The target was the toxin YoeB from Balneolaceae, a member of a family of bacterial toxin–antitoxin ribonucleases.

Target sequence: MALNVLWTQSAQTDRIRLYRFWNKKTGDKDYSRTIHQLIEDKLFQTRLFPDCGLETERKDVRYHLIEKQYKLFYSVRNESIIILRLSGTWND

The site comprised target residues F44, Q45 and L48 on a helix, F49 and D51 through E55 in a loop, and R62, H64 and L65 on a strand. It offered a hydrophobic patch beside a more polar region that included the acidic D51 and E55.

The starting design was a 91-residue minibinder: HITLSDAARKVIAKLDEKIGFENPDAREFANVLKGYLSKEEHSKEEDKKLFSQLEVLRKKLKKKYKPTNFDFKVMIAMIDTLEEHILDKLQ

Predicted structure:
């Protein structure tokens, strides 16, 4: 059985801000669509190996890198993968 | 806390479960990992060699499969998982 993926409100806001940043910077949606697909691919990877993310200082919080720039933070709870934050340098 | 060797063992099991070794690419992937796992401890050079082998495999798979193919997506996710652990270990 594949684990459900749930996005916290904070993580969803992070993702929307990332897409908005690149849409404005590039003037179209092509790159934000690419980032979206990279995130979806990482979620596929996470469902295959929920316990193989890189460790953080916090218990039960792991992350994956996307394009060497973004960290996708998650935990596994109640047979779900909870996406906690998406952090990176897009604010700059 | 999982090690690179732990991740490699999980990948071999998942290759069998999700794809099966009738697929020659899955079998090749598993054989690369079994070669690495023949030792308990590895030098930085051995870890870099594994990374290079995974990149060769990635390129072969990208030439052979459509991006939407399930077996391809599974194997690419496995390569990505292993490479994350290699790079973390090499720091």
């Amino acid at each position: 059985m594949a684990l459900n993926v749930l996005w916290t409100q904070s993580a969803q806001t992070d993702r929307i801000r990332l897409y908005r940043f690149w849409n404005k910077k590039t003037g179209d949606k092509d790159y934000s669509r690419t980032i979206h697909q990279l995130i979806e691919d990482k979620l596929f990877q996470t469902r295959l190996f929920p316990d193989c993310g890189l460790e953080t200082e916090r218990k039960d919080v792991r992350y994956h890198l996307i394009e060497k720039q973004y960290k996708l933070f998650y935990s596994v709870r109640n047979e779900s993968i909870i996406i906690l934050r998406l952090s990176g340098t897009w604010n700059d | 806390h999982i090690t690179l060797s732990d991740a490699a063992r999980k990948v071999i099991a998942k290759l069998d479960e999700k794809i099966g070794f009738e697929n020659p690419d899955a079998r090749e992937f598993a054989n690369v990992l079994k070669g690495y796992l023949s030792k308990e401890e590895h030098s930085k050079e051995e870890d870099k060699k594994l990374f290079s082998q995974l990149e060769v495999l990635r390129k072969k798979l990208k030439k052979k499969y459509k991006p939407t193919n399930f077996d391809f997506k599974v194997m690419i996710a496995m390569i990505d998982t292993l490479e994350e652990h290699i790079l973390d270990k090499l720091q």

It met the target through its N-terminal loop, helix 1 and helix 4. Every structure and binding effect described here was inferred by computation, and none was observed in an experiment. Each variant was made from, and compared with, the best design so far, called the reference. Mutations always refer to the binder.

## Variant 1: I2L, K73P

I2L with K73P left the computed likelihood of binding about the same. In the N-terminal loop, L2 lay against target C52 as I2 had, and added a backbone hydrogen bond to target E55. On helix 4, P73 kept the contact that K73 had made with target F44. Both sites still offered nonpolar carbon to the target, which may explain the small effect. Neither mutation was kept.

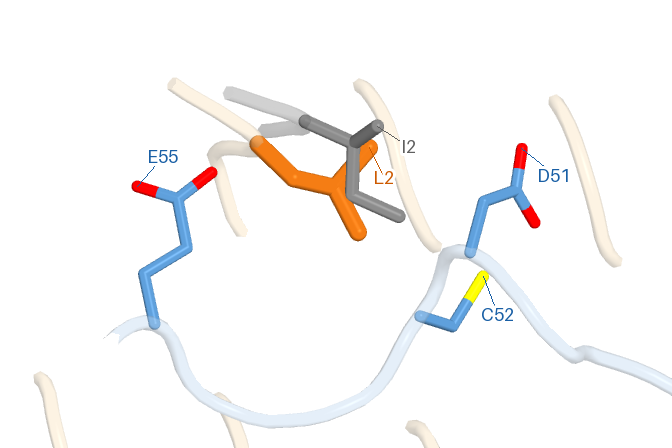
I2L near target D51, C52 and E55, with the old side chain gray, the new one orange and target residues blue. In every panel, a dashed line is a polar contact in that particular model; a bond that most other predictions lack is treated as absent in the text.

## Variant 2: K10S, K73R, E84M

By the model, K10S, K73R and E84M together made the binder far less likely to bind. No reliable pose emerged, so only the old contacts could be read. K10, on helix 1, had formed a salt bridge with target D51, and K73 had rested on target F44. E84, on helix 4, had paired with target K42 and hydrogen-bonded to Q45 and H64. Serine and methionine cannot form those salt bridges, a plausible cause, although no mutation could be singled out. The starting design remained the reference.

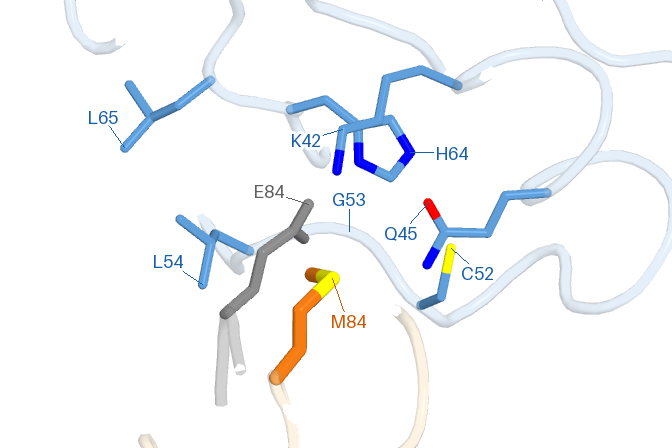
E84M with target K42, Q45, C52, G53, L54, H64 and L65.

## Variant 3: F70R, M75F

The pair F70R and M75F was computed to be favorable. Both sat on helix 4. Position 70 only grazed target F44, whether as phenylalanine or arginine, and position 75 had no lasting contact with the target in either form. The contacts therefore did not explain the gain. Both mutations were carried into the new reference.

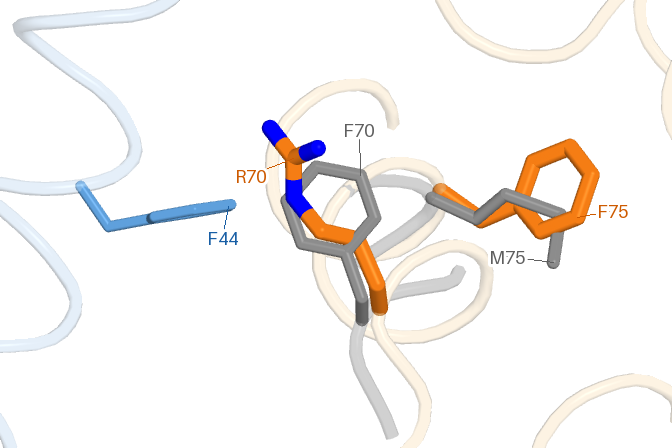
F70R and M75F with target F44.

## Variant 4: H85R

H85R made the binder more likely to bind, by the model. On helix 4, H85 had hydrogen-bonded to the backbone of target C52 and leaned on L54. R85 gave up the L54 contact, but bonded to the backbones of both C52 and G53 and formed a salt bridge with E55. Its long, positive side chain, rich in hydrogen-bond donors, seemed well matched to a loop presenting carbonyls and a carboxylate.

The binder's E84 also changed partners, losing its links to target K42 and Q45 while gaining contact with L54 and a hydrogen bond to the L65 backbone. This variant became the reference.

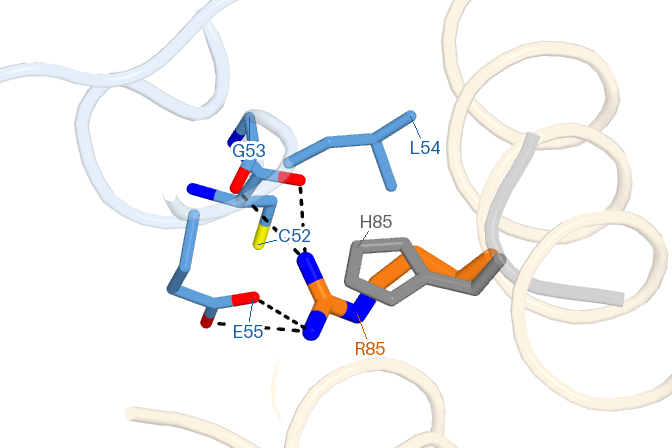
H85R with target C52, G53, L54 and E55.

## Variant 5: K10N, K14L, K18I

Combining K10N, K14L and K18I was computed to be strongly unfavorable, and the binder's placement became uncertain. All three lysines belonged to helix 1. K10 had formed the salt bridge with target D51, K14 had lain across target L48 and F49, and K18 had touched L48. Lysine can cover a hydrophobic surface with its long stem while leaving its charge in water. The shorter, neutral replacements may have lost reach as well as the D51 pairing, but their effects could not be separated. The reference was unchanged.

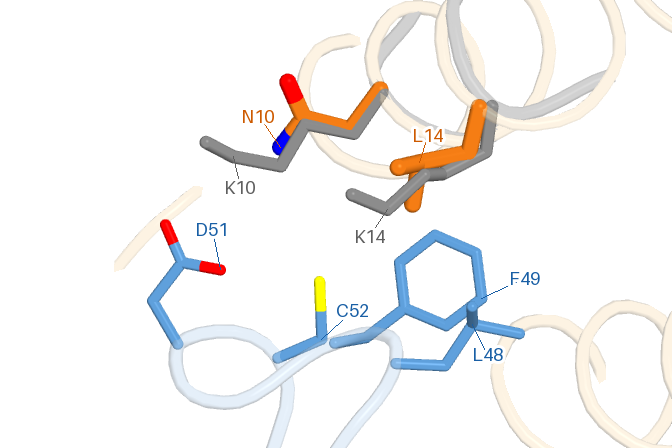
K10N and K14L laid onto the earlier design's pose, with target L48, F49, D51 and C52.

## Variant 6: K14E, E84V

With K14E and E84V, the model rated binding much less likely. It gave no dependable complex. K14 had covered target L48 and F49, while E84 had contacted target L54 and H64 and hydrogen-bonded to H64 and the L65 backbone. Valine's side chain cannot make these bonds, and glutamate at 14 brought negative charge toward an already acidic site. Either could have been responsible, and both were dropped.

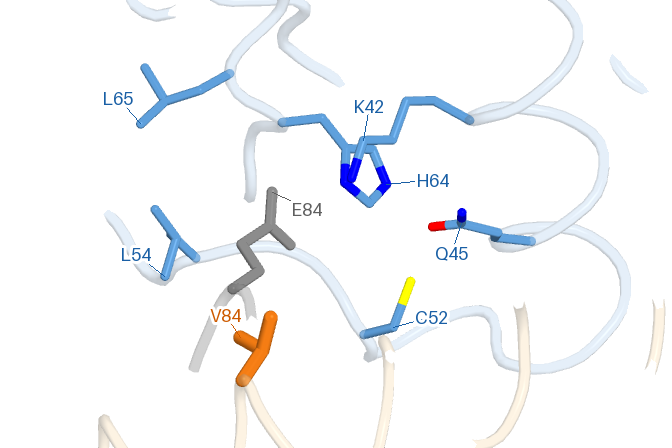
E84V with target K42, Q45, C52, L54, H64 and L65.

## Variant 7: H1Y, V11K

H1Y plus V11K was highly unfavorable in the computation. H1, at the binder's N-terminus, had touched and hydrogen-bonded to target E55, and V11 on helix 1 had sat against target F49. The variant had no trustworthy pose. A long, charged lysine probably fitted poorly where a small hydrophobic residue had met an aromatic ring, though H1Y may have contributed. The reference stood.

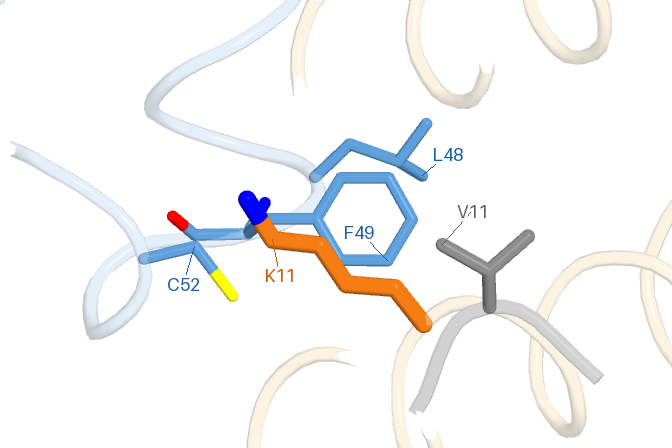
V11K laid onto the earlier design's pose, with target L48, F49 and C52.

## Variant 8: R85E

R85E alone left the binder far less likely to bind, according to the model, which could no longer place it with confidence. R85 had bonded to the backbones of target C52 and G53 and paired with E55. A charged glutamate cannot donate hydrogen bonds to those carbonyls and would be expected to repel E55. The ordering of arginine over histidine over glutamate suggested that this loop preferred a positive donor. R85 stayed.

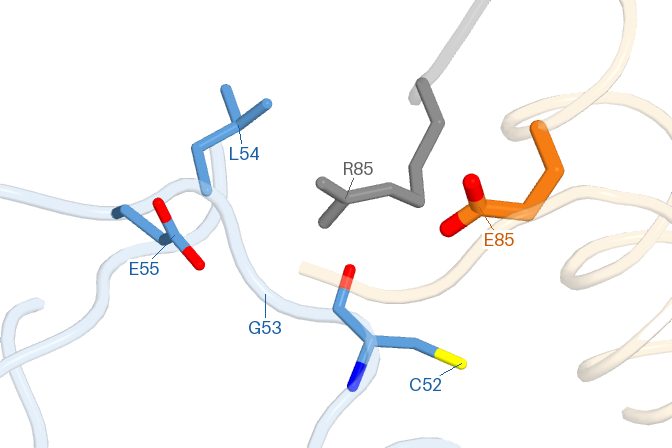
R85E with target C52, G53, L54 and E55.

## Variant 9: V11W

The computed effect of V11W was strongly unfavorable. Valine's contact with target F49 gave way to a complex with no well-defined pose. Tryptophan is also hydrophobic but much larger, so crowding was the likely cause. A tight space would also fit the earlier result with lysine here. V11 was retained.

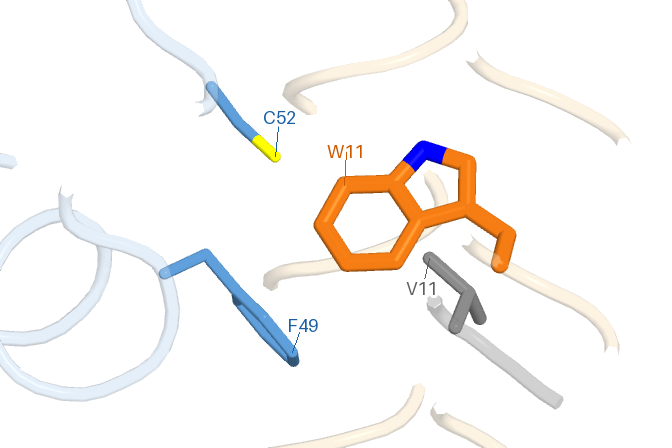
V11W with target F49 and C52.

## Variant 10: A7E, A77D

Binding became much less likely, by the model, with A7E and A77D. A7 on helix 1 had only brushed target C52, whereas A77 on helix 4 had nestled against target F44 and Q45. No credible pose was found. Both mutations put a larger, charged group in place of a methyl, and burying aspartate beside F44 seemed especially costly, though it was not tested alone. Both alanines remained.

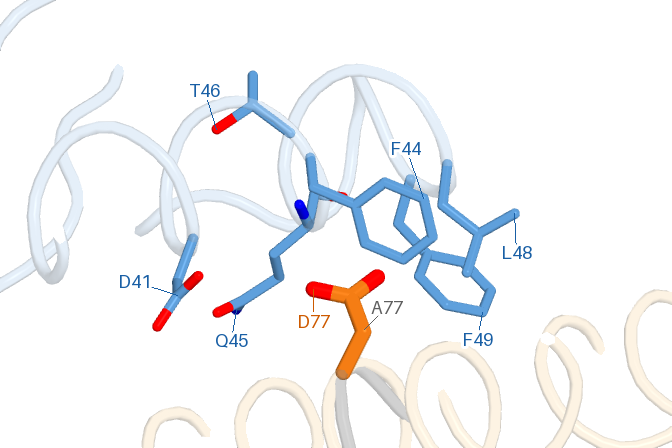
A77D laid onto the earlier design's pose, with target D41, F44, Q45, T46, L48 and F49.

## Variant 11: D80Y

D80Y was computed to be roughly neutral. This helix 4 position made only glancing contact with target Q45, before and after. It apparently lay far enough toward the rim that trading a charge for a large ring mattered little. The reference kept D80.

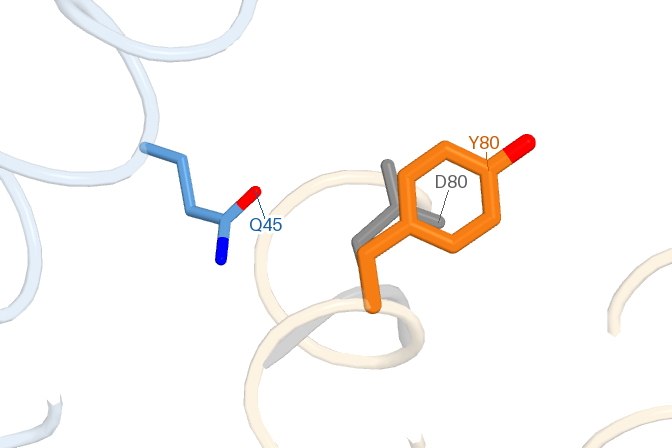
D80Y with target Q45.

## Variant 12: T81N

The model found the binder less likely to bind with T81N. On helix 4, T81 had hydrogen-bonded to target Q45 while fitting against F49 and C52. N81 touched all three but lost the hydrogen bond. Threonine's hydroxyl and methyl seemed to suit this boundary between polar and nonpolar surface better than an amide did. The mutation was discarded.

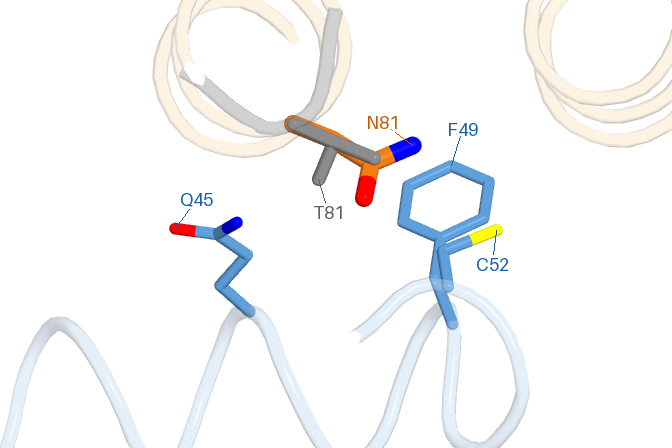
T81N with target Q45, F49 and C52.

## Variant 13: K18E, M78G, L87D

Taken together, K18E, M78G and L87D were computed to be favorable. On helix 1, E18 maintained the contact with target L48 despite the reversed charge. On helix 4, G78 barely reached target F49, against which M78 had packed, and position 87 stayed clear of the target. The binder's K10 gained contact with target C52. Removing the methionine side chain may have let the helices settle differently, but no mutation could be credited individually. All three entered the new reference.

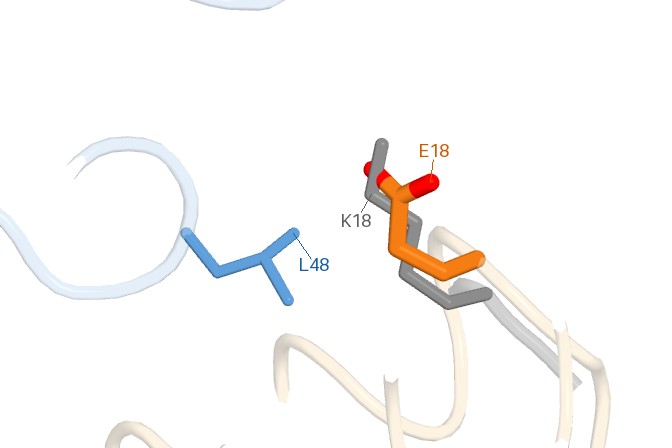
K18E with target L48.

## Variant 14: E18K, R70F

E18K and R70F, both returns to starting residues, produced little change in the modelled likelihood of binding. K18 contacted target L48 as E18 had, and F70 packed against target F44 more fully than R70. Unless their effects cancelled, neither position had been decisive in the earlier gains. The reference retained E18 and R70.

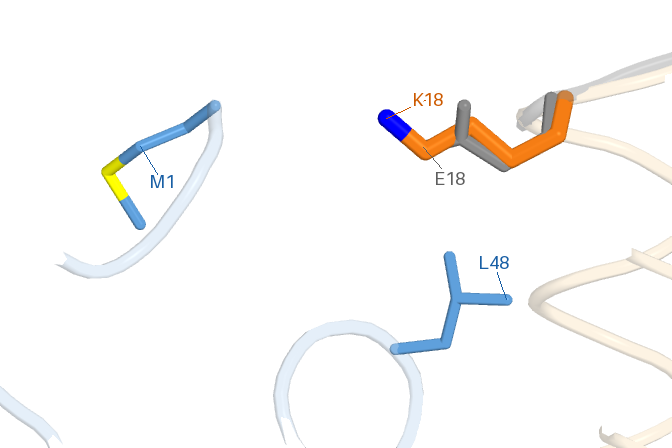
E18K with target M1 and L48.

## Variant 15: K73W, G78V

K73W with G78V was unfavorable, as computed. W73 contacted target F44 as lysine had, and V78 restored packing against target F49, but the binder's K10 lost touch with target C52. Added bulk at either helix 4 position may have shifted the fit, so more hydrophobic surface did not bring a better prediction. Neither mutation was adopted.

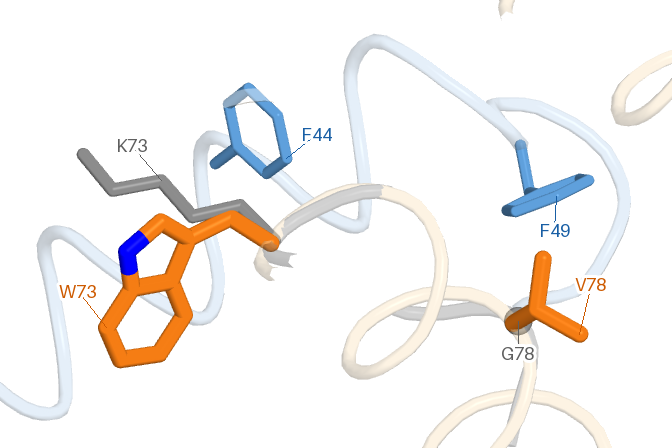
K73W and G78V with target F44 and F49.

## Variant 16: R70Q, G78P

After R70Q and G78P, the binder was less likely to bind, by the model. Q70, like R70, only skimmed target F44. P78 pressed against target F49, while binder K10, E18 and V74 lost their contacts with target C52, L48 and F44, respectively. Proline may have distorted helix 4 or wedged the surfaces apart, although R70Q could not be excluded. The reference did not change.

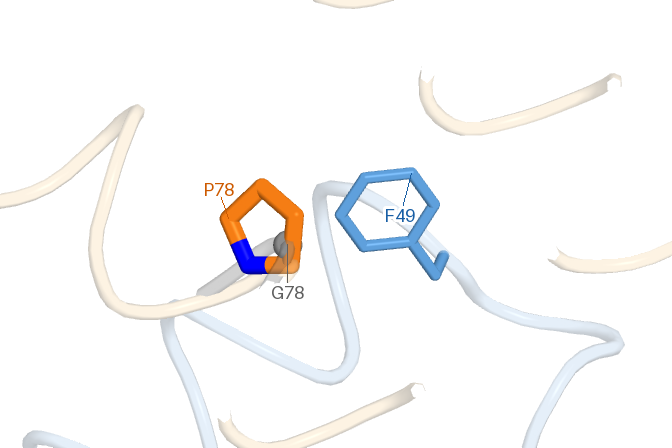
G78P with target F49.

## The final design

The best design was variant 13, carrying K18E, F70R, M75F, M78G, H85R and L87D. By the model, it was far more likely to bind than the starting design, and its interface was predicted with confidence.

Final sequence: HITLSDAARKVIAKLDEEIGFENPDAREFANVLKGYLSKEEHSKEEDKKLFSQLEVLRKKLKKKYKPTNRDFKVFIAGIDTLEERIDDKLQ

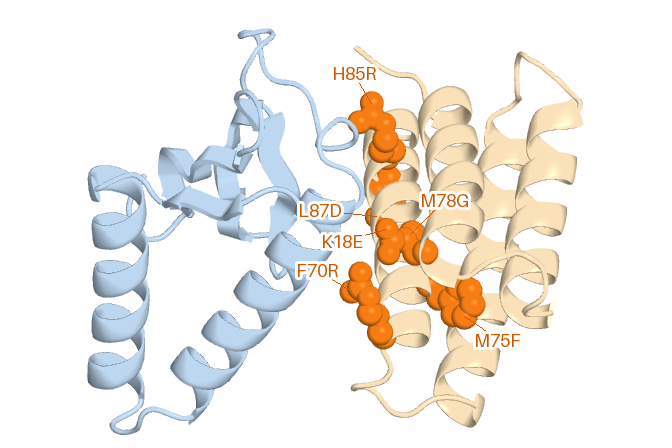
The whole final complex, with the target pale blue, the binder pale orange and side chains that differ from the start as orange spheres.

## What the target wanted

The predictions favored compact residues over the target's hydrophobic patch, with binder V11 against F49, V74 against F44 and L48, and A77 against F44 and Q45. The stem of K14 covered L48 and F49, and T81 combined packing with a hydrogen bond to Q45. Glycine at 78 belonged to the best design, though its effect was never isolated.

At the target's acidic loop, the predictions favored a long, positive donor, most clearly binder R85 reaching the C52 and G53 backbones and E55. Binder K10 paired with D51, H1 and I2 met E55, D88 rested on L54, and E84 hydrogen-bonded to H64. Positions 18, 70 and 80 appeared more tolerant.

Single mutations argued against negative charge at 85, a bulky ring at 11 and asparagine at 81. Combined mutations suggested, less certainly, avoiding charge at 7, 11 and 77, valine or proline at 78, and the loss of K10, K14 or E84.